Antibody variants against a helical site on fumarase D

An arginine near the C-terminus of fumarase D, from Enterobacterales, stands on a helical surface among glutamates and nonpolar side chains. That surface is the target for the ranked series of antibody Fv variants described here. The structures are all modeled, so every effect on binding is a prediction rather than a measurement.

Target sequence: MDYEAEAERRYQEMCRIVGDAVFVLTSERYETKRVAIADVLRTELAKGIEKWDEEQLQCMELAVRILEE

Starting design: VH: QVQLVQSGAEVKKPGASVKVSCKGSFYSFTFFFIFWVRQAPGQRLEWIGEILPLFNLVKYNQKFKGRVTLTVDISASTAYMELSSLRSEDTAVYYCARDETVAGIVLDIWGQGTLVTVSS VL: DVVMTQSPLSLPVTPGEPASISCRSSQSLLDSNGYNYLNWYLQKPGQSPQLLIYGASNRASGVPDRFSGSGSGTDFTLKISRVEAEDVGVYYCMQSLEYPLTFGQGTKVEIK

Predicted starting complex, target first:
């Protein structure tokens, strides 16, 4: 298994998820702050496996951890 | 099967340093936090700190006041914990653990532990 | 720091009987989305800890049905419906809501 390629793919997926959150805030006319982006992602995390697959949830969780540092 | 394999037991004198290794296998090492936790004889488990290899992102328990350093070698899929200025109360089993990073901090895979004994 | 308090600290059980372990936190572990940042670990004799329950009530992969977690906020319970010989060891709760991450004292389950 090529773990380097998998890590790069997951990083790109995480970036896509964060980008979506930024556009959600923009469309609702909120300021695009780290805290606000993290809050959008936490709301999506709460929806769980009914909406997101395991990899997407991992990407969201990791993004939140990074944003709240 | 995902596993974390730690370096062997160490005996140190007060004032020395110790560096414990933790090699991750069979998963994407770069994308998961590695946590460090210790257990002194008869004591609770105690969180030391954590590191994300992807961004070399570290967080430390303030209790250790800059005595702990967490690093990674991504090419070797290995995390390291170095504890300096050792005291007798640092005698403990030191564990590394992987955070699954689904549904909060969830330490799903643990290393076998490394006994560090500090005595004169 | 969030203080985690377990009871009992020692729990001798007869094989086949139920066991119940309590964990109390000094502040609520419940977030605004209804998630509890509470995990349970088992450390069998001579072994490293292993994950049993995450989010107060979710069994980790490979954990038998006889283990269940419940509770919310500050009060949490781990139950073993029928204790087996392999279930002996020390059970720890851990909170991950706030840094530093903190563990309970442990509950030693042993066969009497």
């Amino acid at each position: 298994m090529d773990y380097e390629a998998e890590a790069e793919r997951r990083y790109q997926e995480m970036c896509r998820i964060v980008g979506d959150a930024v556009f959600v805030l923009t469309s609702e006319r909120y300021e695009t702050k780290r805290v606000a982006i993290a809050d959008v992602l936490r709301t999506e995390l709460a929806k769980g496996i009914e909406k997101w697959d395991e990899e997407q949830l991992q990407c969201m969780e990791l993004a939140v951890r990074i944003l709240e540092e | 099967q995902v596993q974390l394999v730690q370096s062997g037991a160490e005996v140190k004198k007060p004032g020395a340093s110790v560096k414990v290794s933790c090699k991750g296998s069979f998963y994407s090492f770069t994308f998961f936090f590695i946590f460090w936790v210790r257990q002194a004889p008869g004591q609770r488990l105690e969180w030391i700190g954590e590191i994300l290899p992807l961004f070399n992102l570290v967080k430390y328990n303030q209790k250790f006041k800059g005595r702990v350093t967490l690093t990674v070698d991504i090419s070797a899929s290995t995390a390291y914990m170095e504890l300096s200025s050792l005291r007798s109360e640092d005698t403990a089993v030191y564990y590394c653990a992987r955070d699954e990073t689904v549904a909060g901090i969830v330490l799903d895979i643990w290393g076998q532990g490394t006994l560090v004994t500090v005595s004169s | 720091d969030v203080v985690m308090t377990q009871s009992p600290l020692s729990l001798p059980v007869t094989p086949g009987e139920p066991a119940s372990i309590s964990c109390r936190s000094s502040q609520s572990l419940l977030d605004s989305n209804g998630y509890n940042y509470l995990n349970w670990y088992l450390q069998k004799p001579g072994q490293s800890p292993q994950l049993l329950i995450y989010g107060a009530s979710n069994r980790a992969s490979g954990v038998p049905d006889r283990f269940s977690g419940s509770g919310s906020g500050t009060d949490f319970t781990l139950k073993i419906s029928r204790v087996e010989a392999e279930d002996v060891g020390v059970y720890y709760c851990m909170q991950s809501l706030e840094y530093p991450l903190t563990f309970g004292q442990g509950t030693k389950v042993e066969i009497k």

HC and LC denote the antibody's heavy and light chains, and residues are numbered sequentially along each chain shown, not by an antibody scheme. Each round is built on and compared with the baseline, the best design so far.

Round 1 makes the replacement HC Ser28Pro in CDR-H1. The starting design has no reliable placement on the target, so the serine's contacts are unknown. The change is predicted to be very helpful and becomes the baseline. The proline rests against target Glu6, Ala7 and Arg10, and its ring probably stiffens the loop while offering a compact surface to the helix.

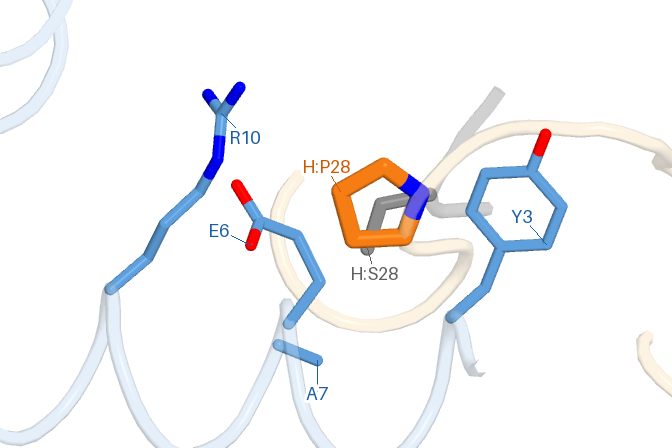
HC Ser28Pro, with the old side chain in gray, the new one in orange, and target Tyr3, Glu6, Ala7 and Arg10 in blue. Throughout, dashed lines are the polar contacts of just the one model drawn; only those that persist from model to model count as bonds in the text.

Round 2 combines HC Lys59Tyr/Glu100Gln. The lysine, in CDR-H2, forms a salt bridge with target Glu69, and the glutamate, in CDR-H3, grazes target Gln58. The pair is predicted to be harmless but no gain, so the baseline stays. The tyrosine lies against Glu69, the glutamine still grazes Gln58, and HC Ala103 gains a backbone hydrogen bond to target Glu61. The two effects may be small, or they may cancel.

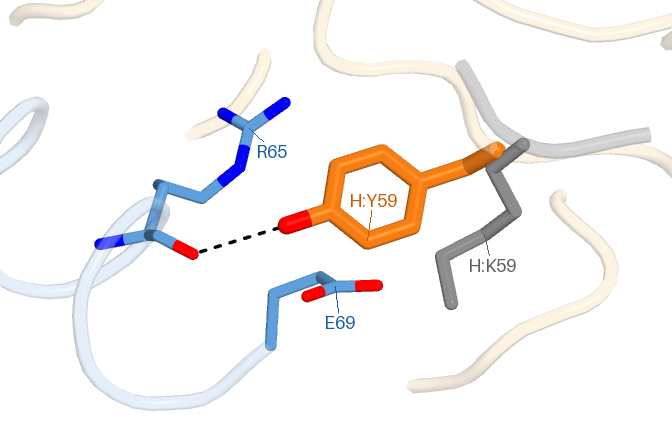
HC Lys59Tyr beside target Arg65 and Glu69.

In round 3, HC Pro28Leu/Ala103Asn replaces the proline against target Glu6, Ala7 and Arg10, along with a CDR-H3 alanine that just reaches target Glu61. This combination is predicted to be harmful. The leucine adds target Tyr3 to the proline's partners, and backbone hydrogen bonds link HC Asn103 to Glu61 and HC Glu100 to target Gln58. However, HC Phe26 leaves Tyr3, and HC Phe31 shifts onto Ala7, losing target Met14 and its hydrogen bond to Gln58. A rearranged CDR-H1 may be the cause, though neither replacement is isolated.

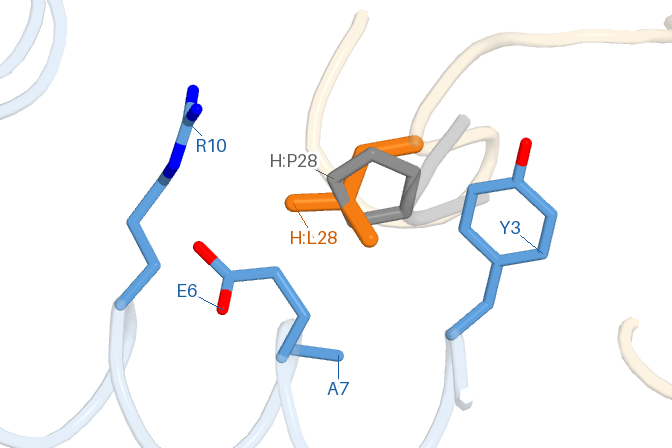
HC Pro28Leu with target Tyr3, Glu6, Ala7 and Arg10.

Round 4 tests HC Leu57Gln/Ile105Ala. The CDR-H2 leucine covers target Ile66 and Glu69, while the CDR-H3 isoleucine brushes target Arg65. Together the replacements are predicted to be very harmful. The glutamine keeps only Glu69, and the alanine has no lasting contact. HC Phe31 and Phe32 both lose target Gln58, although HC Glu50 gains a salt bridge with Arg65. Uncovering nonpolar Ile66 is a plausible cost, but the smaller residue in CDR-H3 may share the blame.

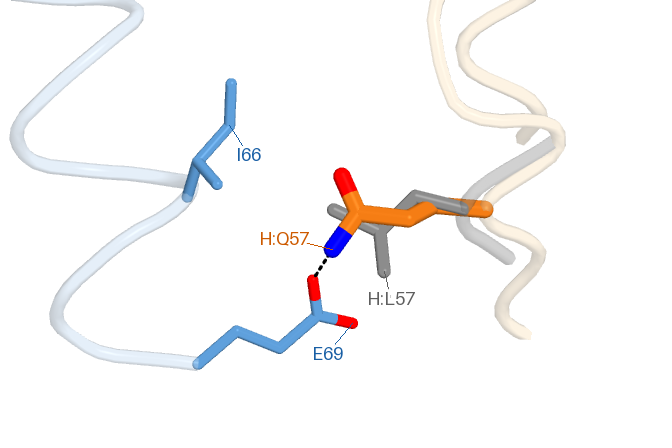
HC Leu57Gln near target Ile66 and Glu69.

Round 5, HC Pro28Tyr/Glu100Gln, changes the proline on target Glu6, Ala7 and Arg10 and the glutamate at the edge of target Gln58. It is predicted to be severely harmful, and the antibody can no longer be placed with confidence. Since the same glutamine is tolerated in round 2, suspicion falls on the tyrosine, which is bulky and lacks proline's backbone constraint.

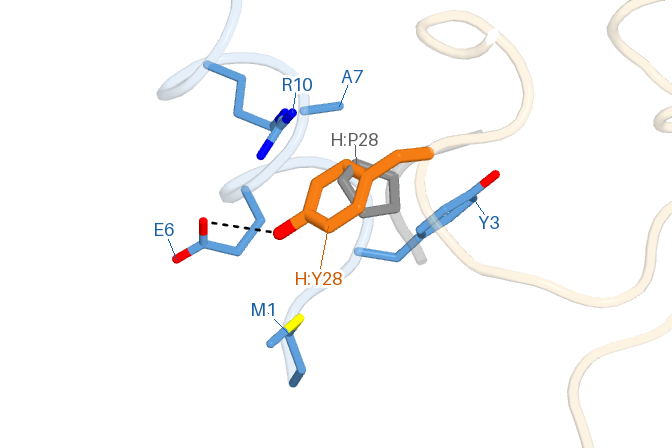
HC Pro28Tyr with target Met1, Tyr3, Glu6, Ala7 and Arg10.

In round 6, HC Phe32Met replaces a CDR-H1 ring that leans on target Gln58. This single replacement is predicted to be very harmful. No dependable binding arrangement remains from which to read contacts. The rigid ring may brace the surrounding loops in a way that flexible methionine cannot.

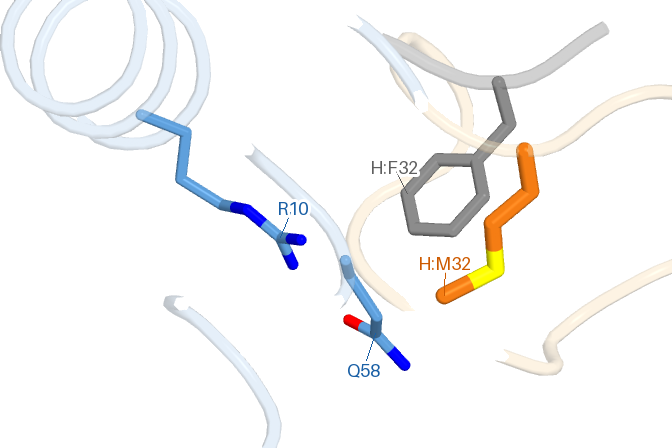
HC Phe32Met near target Arg10 and Gln58.

Round 7 takes HC Lys59Tyr alone, exchanging the lysine paired with target Glu69. By itself it is predicted to be harmful. Tyrosine touches Glu69 but cannot complement its charge, which likely accounts for part of the loss, and HC Phe31 also lets go of target Gln58. The comparison suggests that HC Glu100Gln offsets this cost in round 2.

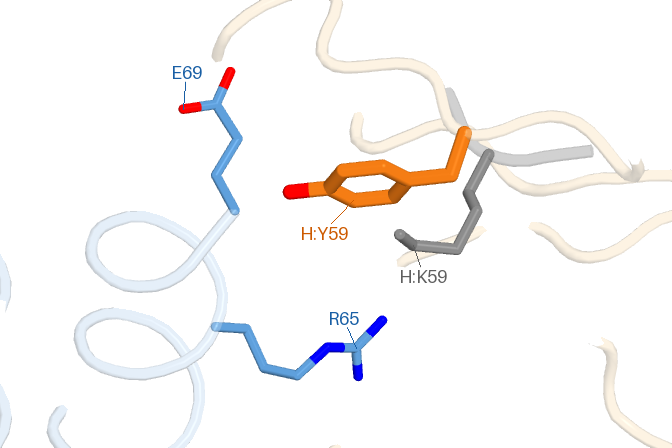
HC Lys59Tyr with target Arg65 and Glu69.

Round 8 introduces HC Phe31Leu/Ala103Lys. The CDR-H1 phenylalanine contacts target Arg10, Tyr11, Met14, Gln58, Cys59 and Leu62, with a backbone hydrogen bond to Gln58, while the alanine skims target Glu61. The pair is predicted to be helpful, and both replacements enter the baseline. The leucine touches target Ala7, Arg10 and Leu62, and the lysine only skims Glu61. HC Glu100 gains a backbone hydrogen bond to Gln58 as HC Phe32, Thr101 and Val102 move off that residue. Leucine may fit more easily between the helices despite touching less, but this round cannot divide the credit.

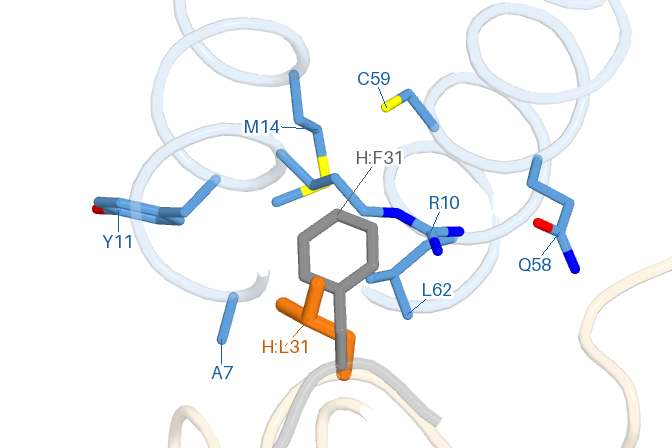
HC Phe31Leu among target Ala7, Arg10, Tyr11, Met14, Gln58, Cys59 and Leu62.

Round 9 makes HC Thr101Tyr in CDR-H3, where the threonine sits against target Glu61 and Leu62. The effect is predicted to be harmful. Tyrosine retains only Leu62, which suggests that its ring is too large to settle where the short threonine does.

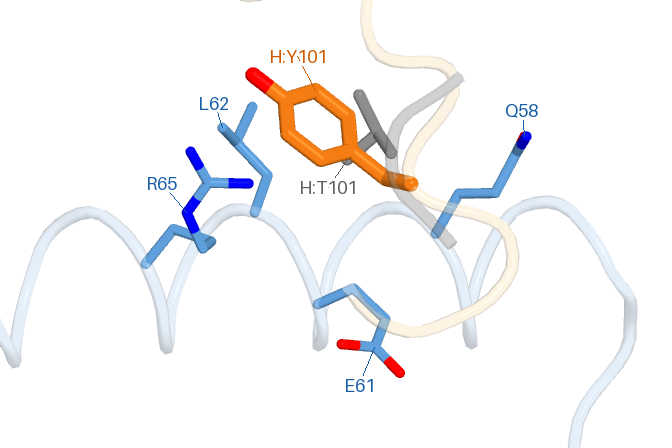
HC Thr101Tyr with target Gln58, Glu61, Leu62 and Arg65.

In round 10, HC Lys103Gly removes a side chain in marginal contact with target Glu61. Its removal is predicted to be harmless, with no clear advantage, and the baseline keeps lysine. Glycine makes a backbone hydrogen bond to Glu61. The backbone bond to target Gln58 passes from HC Glu100 to HC Leu31, and HC Phe32 and Thr101 regain Gln58. The lysine thus looks dispensable, which points indirectly to the leucine as the useful part of round 8.

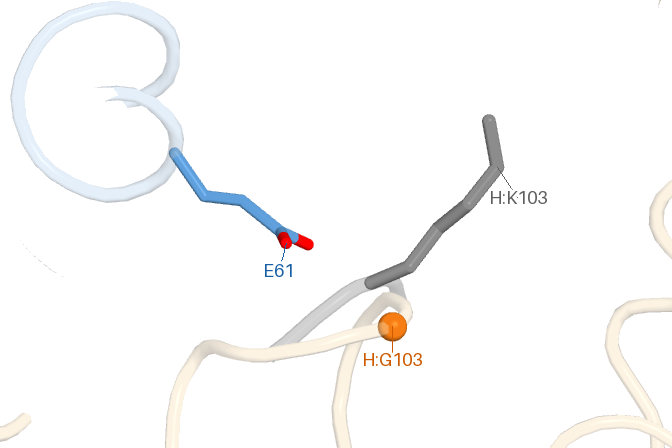
HC Lys103Gly beside target Glu61.

Round 11 tries HC Phe26Ile, at a CDR-H1 ring lying against target Tyr3. The replacement is predicted to be strongly harmful. Isoleucine still meets Tyr3, and HC Glu100 loses its backbone hydrogen bond to target Gln58. That bond also disappears in round 10, so the contacts do not readily explain so large a drop. Branching close to the backbone may disturb the loop.

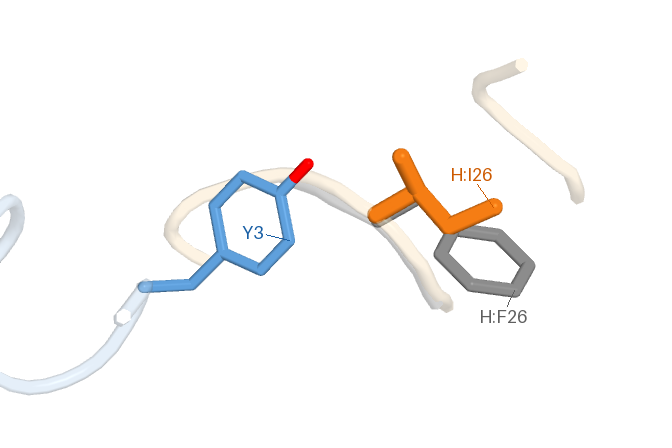
HC Phe26Ile beside target Tyr3.

Round 12 pairs HC Phe26Gly/Leu31Phe, changing the ring on target Tyr3 and the leucine on target Ala7, Arg10 and Leu62. These are jointly predicted to be harmful. Glycine trades the packing for a backbone hydrogen bond to Tyr3. The restored phenylalanine reaches target Arg10, Tyr11, Met14, Cys59 and Leu62, and HC Thr101 picks up target Gln58. Either the missing cover on Tyr3 or the extra bulk at HC position 31 could be responsible.

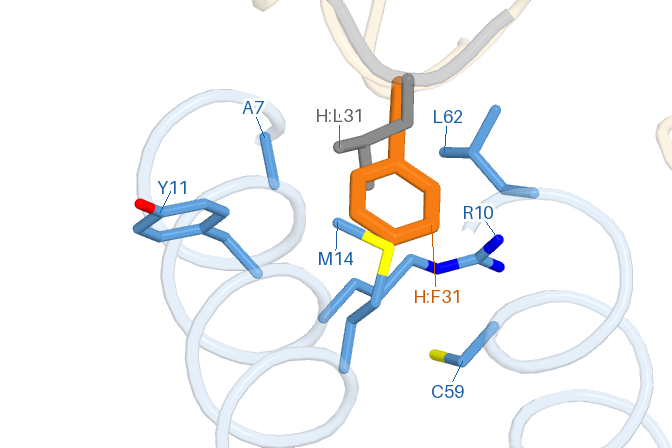
HC Leu31Phe among target Ala7, Arg10, Tyr11, Met14, Cys59 and Leu62.

Round 13 reverses a charge with HC Glu100Lys, at a residue that meets target Gln58 through a backbone hydrogen bond. The reversal is predicted to be helpful and is carried forward. Lysine preserves that bond and adds a salt bridge with target Glu54. A positive side chain probably suits this acidic stretch better, in keeping with the apparent benefit of neutral glutamine when rounds 2 and 7 are compared.

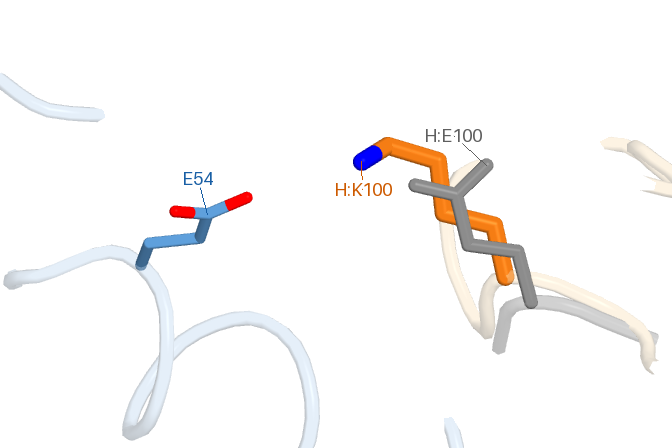
HC Glu100Lys beside target Glu54.

In round 14, HC Gly104Met adds a side chain to a CDR-H3 residue that has a backbone hydrogen bond to target Arg65. This is predicted to be very harmful. Methionine finds no stable partner, HC Asp99 loses its salt bridge with Arg65, HC Lys100 loses its bond to target Gln58, and HC Thr101 leaves target Glu61. New contacts from HC Glu50 to Arg65 and from HC Val102 to target Glu61 and Leu62 do not compensate. The loop's shape likely depends on glycine's small size or backbone freedom.

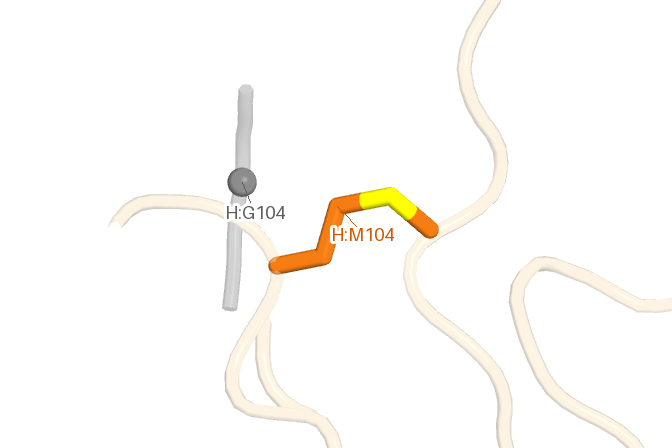
HC Gly104Met, with no target residue close enough to be drawn.

Round 15 makes HC Phe26Met, again replacing the ring against target Tyr3. Methionine is predicted to be harmless without being an improvement, so phenylalanine stays. The Tyr3 contact persists. A long, unbranched nonpolar side chain can apparently stand in for the ring where isoleucine cannot.

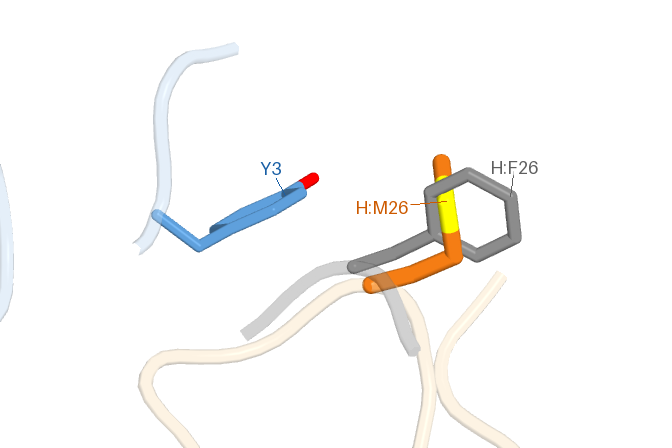
HC Phe26Met beside target Tyr3.

Round 16 tests HC Leu31Tyr, where the leucine contacts target Ala7, Arg10 and Leu62. The change is predicted to be highly harmful. Tyrosine hydrogen-bonds to the backbone of Ala7 and rests against Ala7, Leu62 and target Tyr11, but loses Arg10. Fitting a larger ring and a polar hydroxyl between the helices may cost more than the new bond returns.

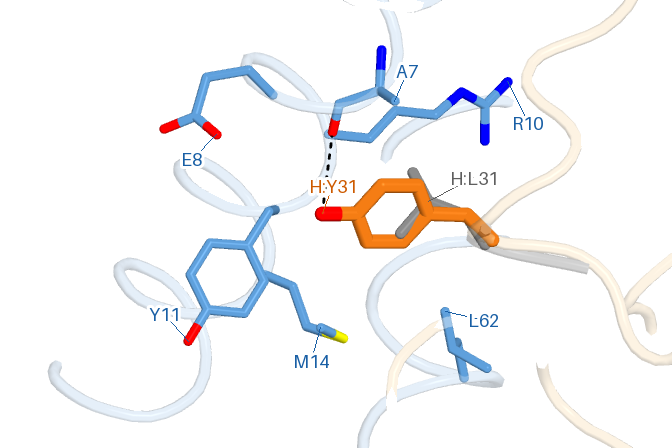
HC Leu31Tyr among target Ala7, Glu8, Arg10, Tyr11, Met14 and Leu62.

The best design overall is the baseline from round 13, carrying HC Ser28Pro/Phe31Leu/Glu100Lys/Ala103Lys and an unchanged LC. It is predicted to be far better than the start, with a confidently modeled interface.

Final design: VH: QVQLVQSGAEVKKPGASVKVSCKGSFYPFTLFFIFWVRQAPGQRLEWIGEILPLFNLVKYNQKFKGRVTLTVDISASTAYMELSSLRSEDTAVYYCARDKTVKGIVLDIWGQGTLVTVSS VL: DVVMTQSPLSLPVTPGEPASISCRSSQSLLDSNGYNYLNWYLQKPGQSPQLLIYGASNRASGVPDRFSGSGSGTDFTLKISRVEAEDVGVYYCMQSLEYPLTFGQGTKVEIK

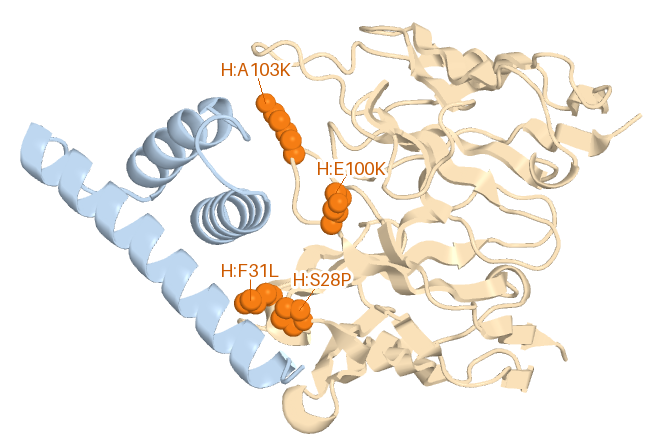
The whole final complex, with the target in pale blue, the binder in pale orange and side chains that differ from the start as orange spheres.

The predictions favor an interface carried by the HC loops. In CDR-H1, that means phenylalanine or methionine at 26 against target Tyr3, proline at 28 against target Glu6 and Ala7, and probably leucine at 31 between target Ala7, Arg10 and Leu62. HC Phe32 is worth keeping, perhaps as structural support. HC Phe33, Leu52, Leu54, Phe55 and Leu57 provide nonpolar cover for target Tyr11, Leu62 and Ile66, though only Leu57 is varied, and never alone. At HC 59, lysine is favored over tyrosine, even though its salt bridge is not among the final contacts.

In CDR-H3, the predictions favor a positive charge at 100 for target Glu54, compact threonine at 101 and glycine at 104. This loop holds target Arg65 through a salt bridge from HC Asp99 and backbone hydrogen bonds from HC Val102 and Gly104, while HC 103 accepts lysine or glycine. The HC changes to avoid are isoleucine at 26, larger residues at 28, tyrosine at 31 or 101, methionine at 32 or 104, and possibly a polar residue at 57. On this surface, a side chain that preserves the fit of its neighbors tends to be favored over one that simply touches more of the target.